Tuning a minibinder against an AraC family regulator

The target is an AraC family transcriptional regulator from Bacteroidaceae, possibly a single domain of it, and the binder is a 76-residue miniprotein. All structures and outcomes here come from computer models, and none has been measured.

Target sequence: MNYARHFFLNHTLVHIYKGELFLRNQCGESLVIKSGDTAFVGRDSHLQLYYEKDMDDTCLMLFLELPLPFLCEFYHTFNENSLDTHSDALSVLHLLPLRPEIESLFQSLIPYIKSEEEISDRILQLKRLEGAYLLLNINKQYAAILFDFIGKCRLNIYDLLKPQTTDKIIWKKF

Starting design: GEVEIRFDGRNLLYILIIDRKDDGKLVIYVVNARTGRVLFRAEIDDDDDEEEEAESDGRSARAEDDARELAKLLLD

Folding the sequences together gives this model.
């Protein structure tokens, strides 16, 4: 099997428009994703992408990233008591259930993919918000993964703020 | 053997296309989904488990035309 690998710096929604393939993490957990499927991949994970010879000839997928600056702003829109972020997030790789609202989000991106005009930053922000809300509606424990930079799950000064370097604007452009 | 896929870190919306050719090779494109520009192209020999080169020549005009046409075909 020939494959590629990718380091997911950001939490990412991965949607398959055509084809199928395997995603496998370094712990040996694997996921088959097929046309119409969406996977939620946790940040700071290194995944292998591969397929077997009986899979489709081509695969087309979309990576919608949810960077920490966006997630910091998103987190502050919630009441502080409305999120349960205490969870043991054992996997960075989750297959989402098939839902019309998830399909609708990714169908809505097709015109922008086909267009020669760039999607505006504001429209992309709306798509990221929709994706993040869909995740939380599917499983409230995804809050612990999405907001792993807050509290005990995972805190990295470089992800939120650099105390001694000149390049401190983590949440602006990611 | 593995190819390391790279994003440019700026666009936050990417397309990945994997195309399995008749001769057993895989061609991988990473595309800026906002502009349609090819950020990365690699070719992997499917018959040989290793020893494929990852190249940055995927930004050529031909590679961008090929990736764009393939994306449109797959999305129809």
């Amino acid at each position: 099997m020939n494959y590629a690998r990718h380091f997911f710096l950001n939490h990412t929604l991965v949607h398959i428009y055509k084809g199928e393939l395997f995603l496998r993490n370094q712990c040996g957990e694997s996921l088959v994703i097929k046309s119409g499927d969406t996977a939620f991949v946790g940040r700071d994970s290194h995944l292998q992408l591969y397929y077997e010879k009986d899979m489709d000839d081509t695969c087309l997928m979309l990576f919608l990233e949810l960077p920490l600056p966006f997630l910091c702003e998103f987190y502050h829109t919630f009441n502080e008591n409305s999120l349960d972020t205490h969870s043991d997030a054992l996997s960075v790789l989750h297959l989402l259930p098939l839902r019309p609202e998830i399909e609708s989000l990714f169908q809505s991106l097709i015109p922008y993919i086909k267009s020669e005009e760039e999607i505006s930053d504001r429209i992309l922000q709306l798509k990221r918000l929709e994706g993040a809300y869909l995740l939380l509606n599917i499983n409230k424990q995804y809050a612990a993964i999405l907001f792993d930079f807050i509290g005990k799950c995972r805190l990295n000064i470089y992800d939120l703020l650099k105390p001694q370097t000149t390049d401190k604007i983590i949440w602006k452009k990611f | 053997g593995e190819v390391e896929i790279r994003f440019d870190g700026r666009n936050l919306l990417y397309i990945l296309i994997i195309d399995r050719k008749d001769d057993g090779k895989l061609v991988i494109y990473v595309v800026n989904a906002r502009t349609g520009r090819v950020l990365f192209r690699a070719e992997i020999d499917d018959d040989d488990d290793e020893e494929e080169e990852a190249e940055s020549d995927g930004r050529s005009a031909r590679a961008e035309d090929d990736a764009r046409e393939l994306a449109k075909l797959l999305l129809d």

The binder's first strand and the loop before it pair with the target's backbone from C59 to E65, while its N-terminal stretch runs beside target R5 and H6. Binder L13 and I15 meet a nonpolar surface that includes target L60, L62, I113 and L124, and the binder's helix rests on target L60 and its neighbours. Binder R20 and R34 form salt bridges with target D57 and D121, respectively.

Substitutions are always in the binder. Each variant is built on the working design, the best so far, and compared with it.

1. With E4D+L75F in place, the modelled binder appears to outbind the starting design. At position 4, aspartate keeps the salt bridge to target R5, gives up a hydrogen bond to target H46 and touches target F174. In the helix, F75 meets the same target residues as leucine (Y17, L60, I110, I113 and K114), and its larger ring may fill that mostly nonpolar pocket better. The binder also shifts, gaining backbone bonds near its N terminus, so neither substitution can take sole credit. Both enter the working design.

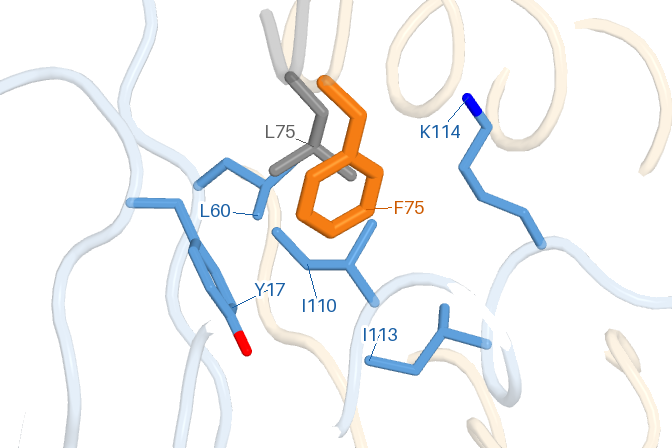
L75F beside target Y17, L60, I110, I113 and K114, with the old side chain in gray, the new one in orange and target residues in blue. Only one of the repeated predictions is pictured each time, with dashes for its possible hydrogen bonds; the text counts only contacts that most of the models share.

2. If you make A54Y, predicted binding goes down. Neither alanine nor tyrosine at this loop position holds a steady contact with the target, so the contacts do not explain the loss. A54 stays.

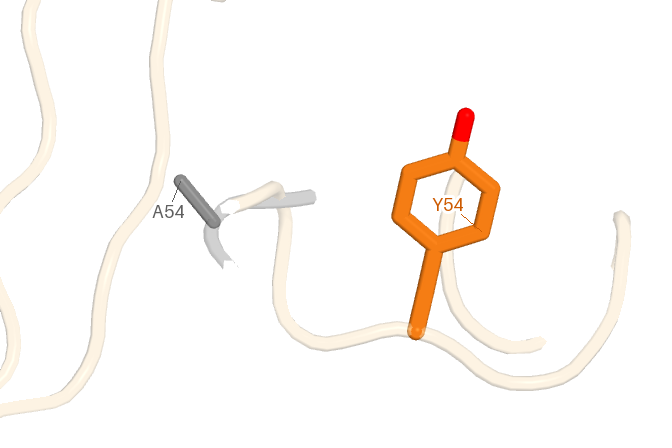
A54Y, with the old binder laid onto the new pose and no target residue near enough to draw.

3. Carrying Y14K+I44R, the binder forms a far weaker predicted interaction than the working design. On the first strand, lysine keeps the backbone bond to target F63 and makes a salt bridge with target E65, but loses tyrosine's hydrogen bond to target H6. On the third strand, R44 only grazes target N2, which isoleucine rested against. The binder shifts and loses N-terminal backbone bonds. The new salt bridge does not rescue the pair, and both are dropped.

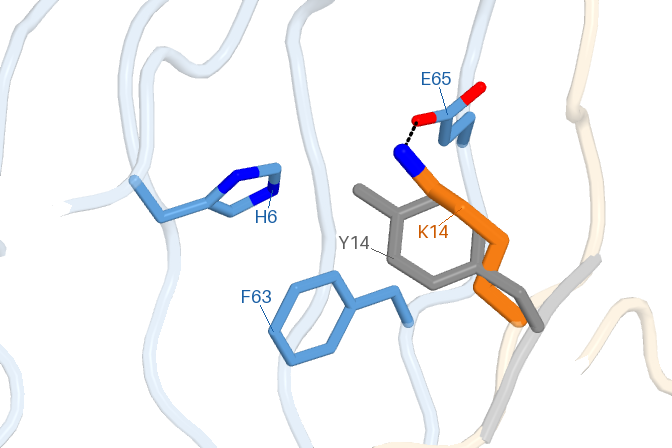
Y14K beside target H6, F63 and E65.

4. Once I28M+R37K is made, the binder is expected to grip the target much more loosely. On the second strand, M28 trades a faint contact with target A4 for one with target W171, while loop position 37 has no lasting contact either way. The binder moves, picking up contacts with the target's C-terminal tail but losing G1's bonds to target N2 and Y3. That exchange may be a poor one, and the pair is discarded.

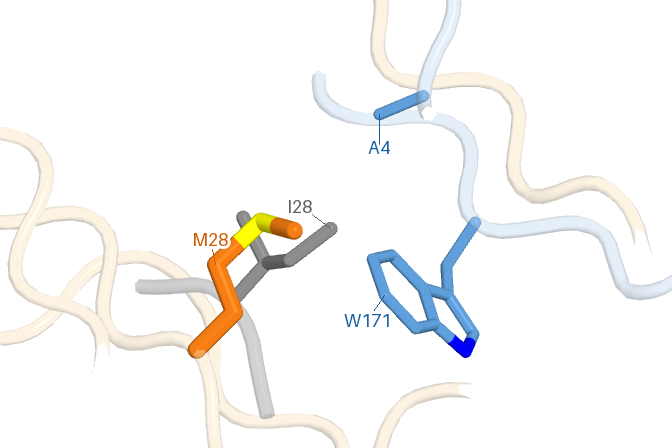
I28M beside target A4 and W171.

5. Note that L13Y is expected to weaken the complex greatly. Leucine, just before the first strand, nestles among target L62, L64 and L124. With tyrosine, the model cannot place the binder reliably. A larger ring with a polar hydroxyl probably fits this leucine cluster badly, and L13 stays.

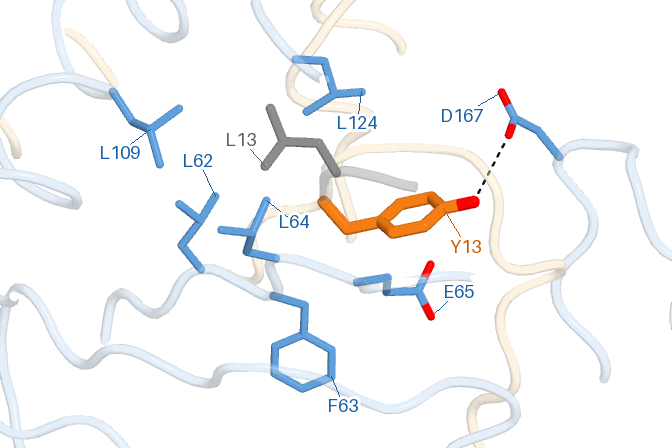
L13Y among target L62, F63, L64, E65, L109, L124 and D167.

6. I'd call L74M a heavy predicted loser for binding. This helical leucine lies against target K18, T58 and L60, and methionine leaves the binder's position uncertain. Both are hydrophobic, so leucine's branched shape may be what counts. The working design keeps it.

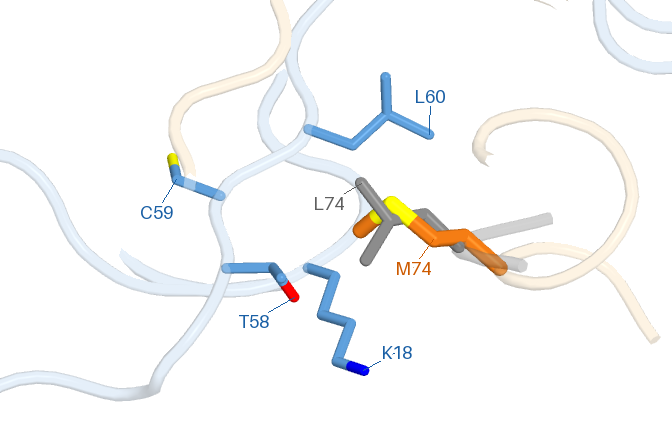
L74M beside target K18, T58, C59 and L60.

7. With I5V in place, the modelled binder appears to fall far short of the working design. Valine keeps the backbone bond to target R5 and adds one to target H6, but loses isoleucine's snug contact with target A4 and H6. It is only one carbon smaller, which suggests that this N-terminal position needs isoleucine's full reach. I5 stays.

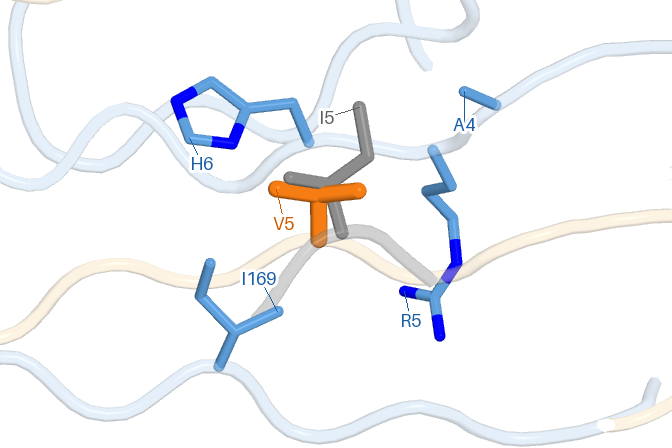
I5V beside target A4, R5, H6 and I169.

8. If you make L16A+L26F, predicted binding drops. On the first strand, alanine keeps the backbone bond to target M61 and still touches target M61 and F63, though with less surface to bury. On the second strand, F26 adds target Y51 to the existing contact with target N2, while binder G1 loses its bond to that asparagine. Shrinking L16 is a plausible cause, but it is not tested alone. Neither substitution is kept.

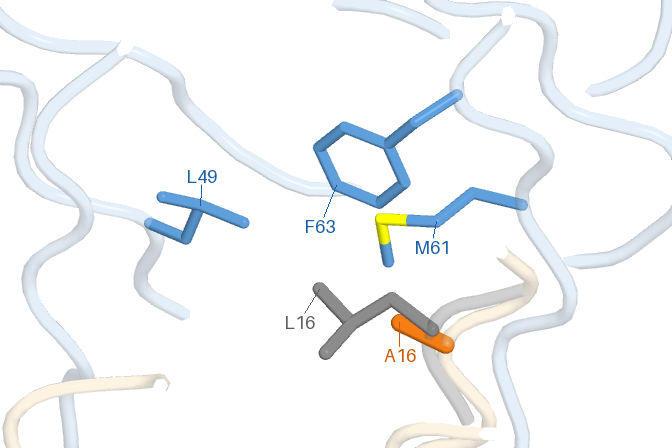
L16A beside target L49, M61 and F63.

9. Carrying R34Y, the binder is predicted to interact far more weakly with the target. From its loop, arginine forms salt bridges with target E118 and D121, bonds to the backbone of target I119 and leans on target L124. With tyrosine, no dependable arrangement emerges, probably because a neutral ring cannot serve this acidic patch. R34 stays.

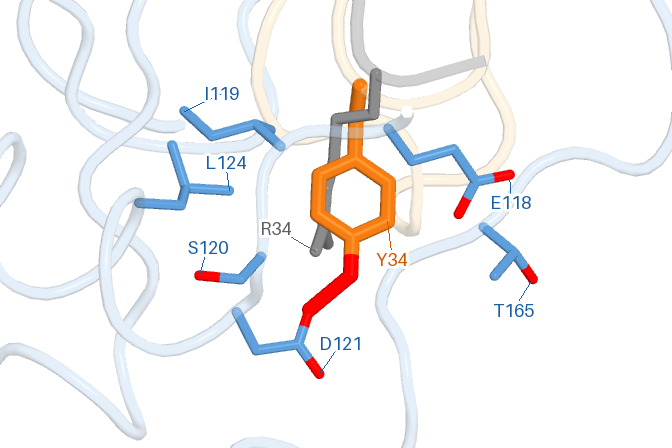
R34Y among target E118, I119, S120, D121, L124 and T165.

10. Once E2M+F75Y is made, the expected grip is much looser than the working design's. The model no longer settles on a placement. Methionine cannot reproduce glutamate's hydrogen bond to target Y3, and tyrosine brings a hydroxyl to the largely nonpolar pocket around target L60, I110 and I113. Either could be responsible, and both are dropped.

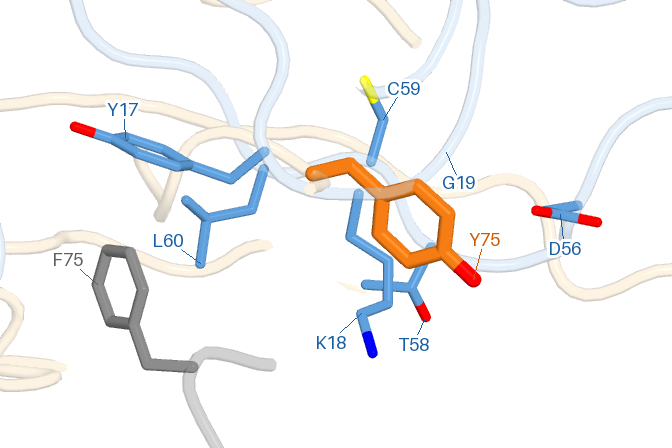
F75Y, with the variant laid onto the earlier design's pose, beside target Y17, K18, G19, D56, T58, C59 and L60.

11. D19P is expected to weaken the complex severely. Aspartate sits in the first strand and hydrogen-bonds to target T58, whereas the proline variant has no trustworthy position on the target. Proline removes both the polar side chain and a backbone NH, and may distort the strand beside binder I18. D19 stays.

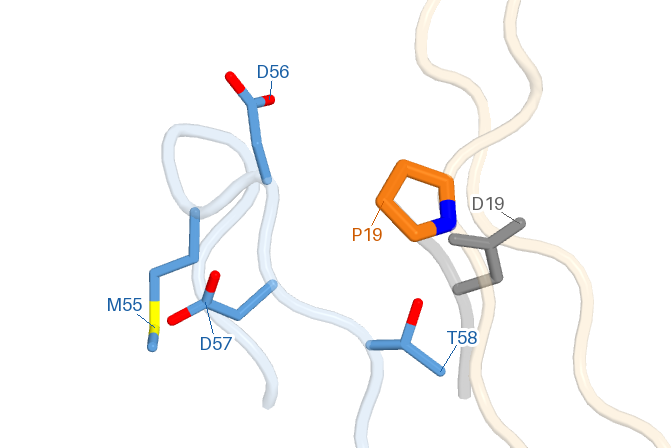
D19P beside target M55, D56, D57 and T58.

12. I'd call F7M about neutral for predicted binding. Phenylalanine in this loop rests against target H6, and methionine only brushes it. The ring's contact seems to add little in this design. With nothing gained, F7 stays.

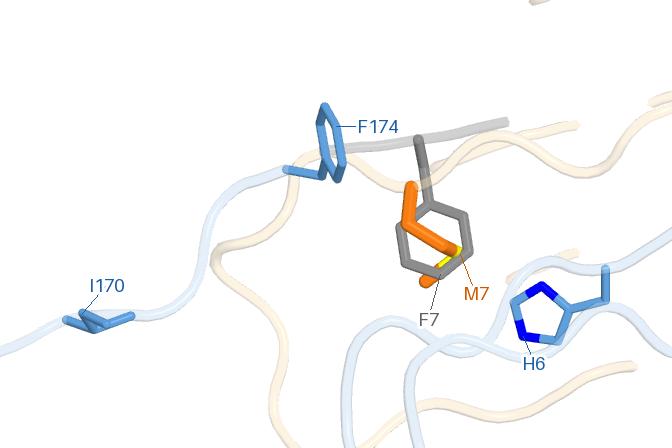
F7M beside target H6, I170 and F174.

13. With A33D in place, the modelled binder appears to underperform the working design badly. This loop alanine lightly touches target L62 and I113, and aspartate leaves the binding arrangement in doubt. A carboxylate there would probably lose its water without finding a partner, so even a faint contact can constrain the chemistry. A33 stays.

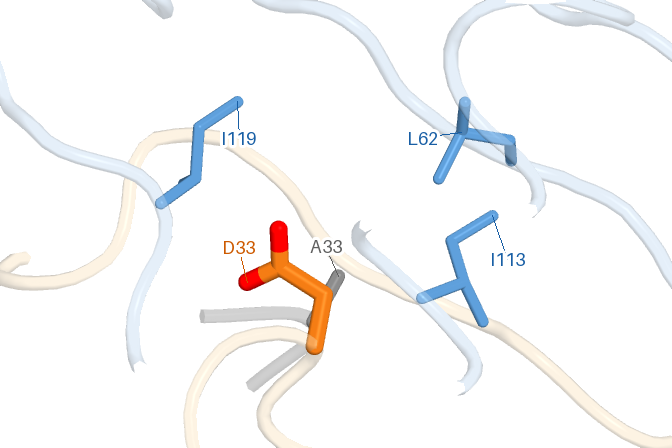
A33D beside target L62, I113 and I119.

14. If you make R10T+I18S, predicted binding plunges. The model cannot locate the binder with any assurance. Loop residue R10 has no steady target contact to lose, whereas I18, on the first strand, lies against target Y51 and pairs with the backbone of target C59. A small polar serine there is the likelier culprit, though the two are not separated. Both are discarded.

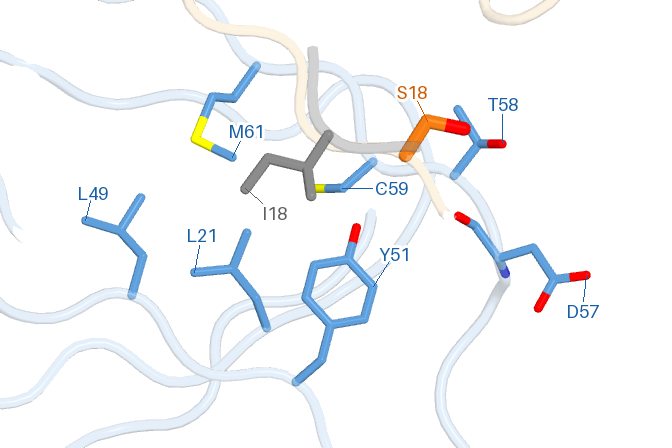
I18S, with the variant laid onto the earlier design's pose, among target L21, L49, Y51, D57, T58, C59 and M61.

15. Carrying A71V, the binder forms a stronger predicted interaction than the working design. Alanine in the helix skims target L60, valine skims target I113 instead, and binder I18 gains contact with target C59. These changes are small, but the extra methyl groups may fill space beside the nonpolar surface that F75 occupies. A71V joins the working design.

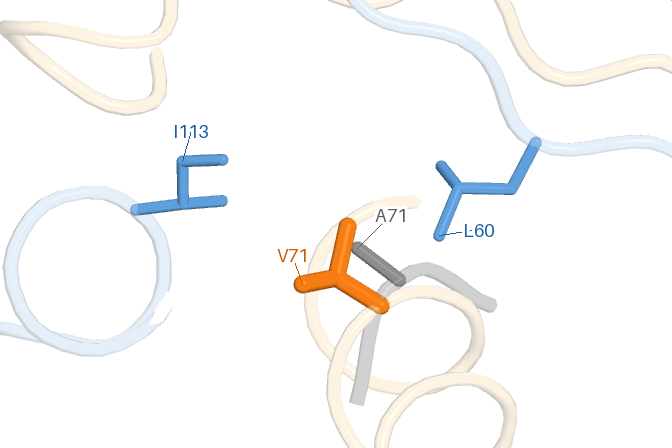
A71V beside target L60 and I113.

16. Once V3F+R6F is made, the binder is expected to grip more loosely. Near the N terminus, F3 keeps the backbone bonds to target Y3 and R5 and reaches target W171 and K173. F6 trades target I169 for target F7 and I170. Meanwhile, binder Y14 loses its close fit against target H6, and binder I44 leaves target N2. As in variant 4, added contact with the target's tail comes with losses elsewhere. The pair is dropped.

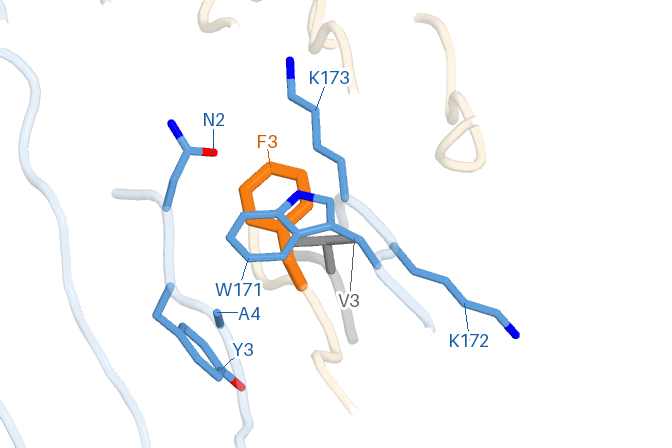
V3F beside target N2, Y3, A4, W171, K172 and K173.

17. Note that Y14P is expected to strengthen the complex. Proline gives up tyrosine's contacts with target H6 but still lies against target F63 and E65. The backbone bond to target F63 survives, presumably through proline's carbonyl. Elsewhere, binder F7 reaches target F63, I5 bonds to target H6 and N11 to target R128, while G1's bonds and L13's contact with target L64 disappear. Proline may stiffen the start of the strand in a useful shape, which the flexible lysine of variant 3 could not do. Y14P is carried forward.

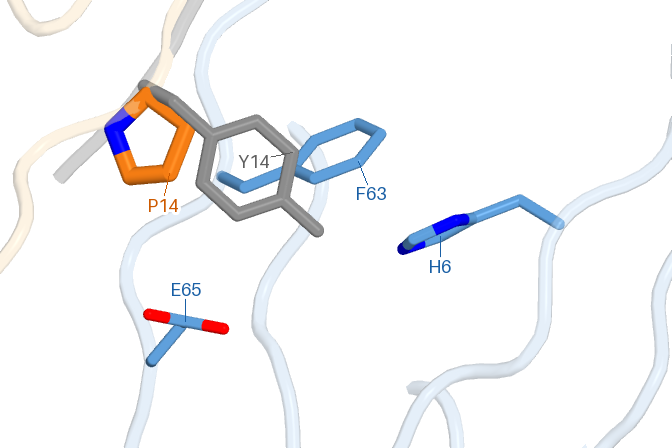
Y14P beside target H6, F63 and E65.

18. I'd call F7P+R20K a big predicted loser for binding. Proline loses the loop's contacts with target H6 and F63. At the far end of the first strand, lysine bonds to the backbone of target K53 and M55 but lacks arginine's contact with target Y51, D56 and D57. The binder shifts, and V3 loses its backbone pairing with target Y3 and R5. Either substitution could contribute, and neither is kept.

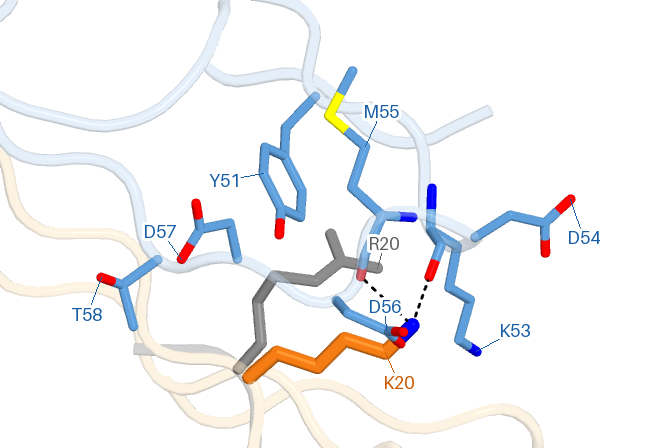
R20K among target Y51, K53, D54, M55, D56, D57 and T58.

The best design overall is variant 17, which carries E4D+Y14P+A71V+L75F. It is predicted to bind far better than the start, and the model is confident of its interface.

Final design: GEVDIRFDGRNLLPILIIDRKDDGKLVIYVVNARTGRVLFRAEIDDDDDEEEEAESDGRSARAEDDARELVKLLFD

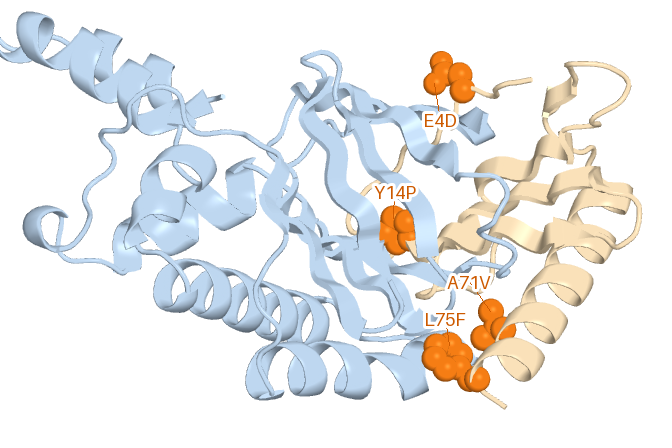
The whole final complex, with the target in pale blue, the binder in pale orange and side chains that differ from the start as orange spheres.

The predictions favor a binder that keeps its backbone pairing with the target, through positions 14, 16 and 18 to target F63, M61 and C59, and through positions 3 and 5 to target Y3 and R5. Proline is favored at position 14, where the main strand begins, but not at 19.

They also favor closely fitted hydrophobic side chains: isoleucine at 5, leucine at 13 and 74, valine at 71 and alanine at 33. Binder I15, L16, I17, I18 and F75 complete this nonpolar face, though 15 and 17 are never varied and the other three change only in pairs. For polar contacts, the predictions favor arginine at 34 facing target D121 and aspartate at 19. Arginine at 20 also looks worth keeping, on evidence from a paired substitution.

The predictions argue against a charge beside target L62 and I113, a tyrosine in the target's leucine cluster, and swaps as mild-looking as I5V or L74M. Contacts with the target's C-terminal tail also look like poor compensation for losses along its N-terminal strand.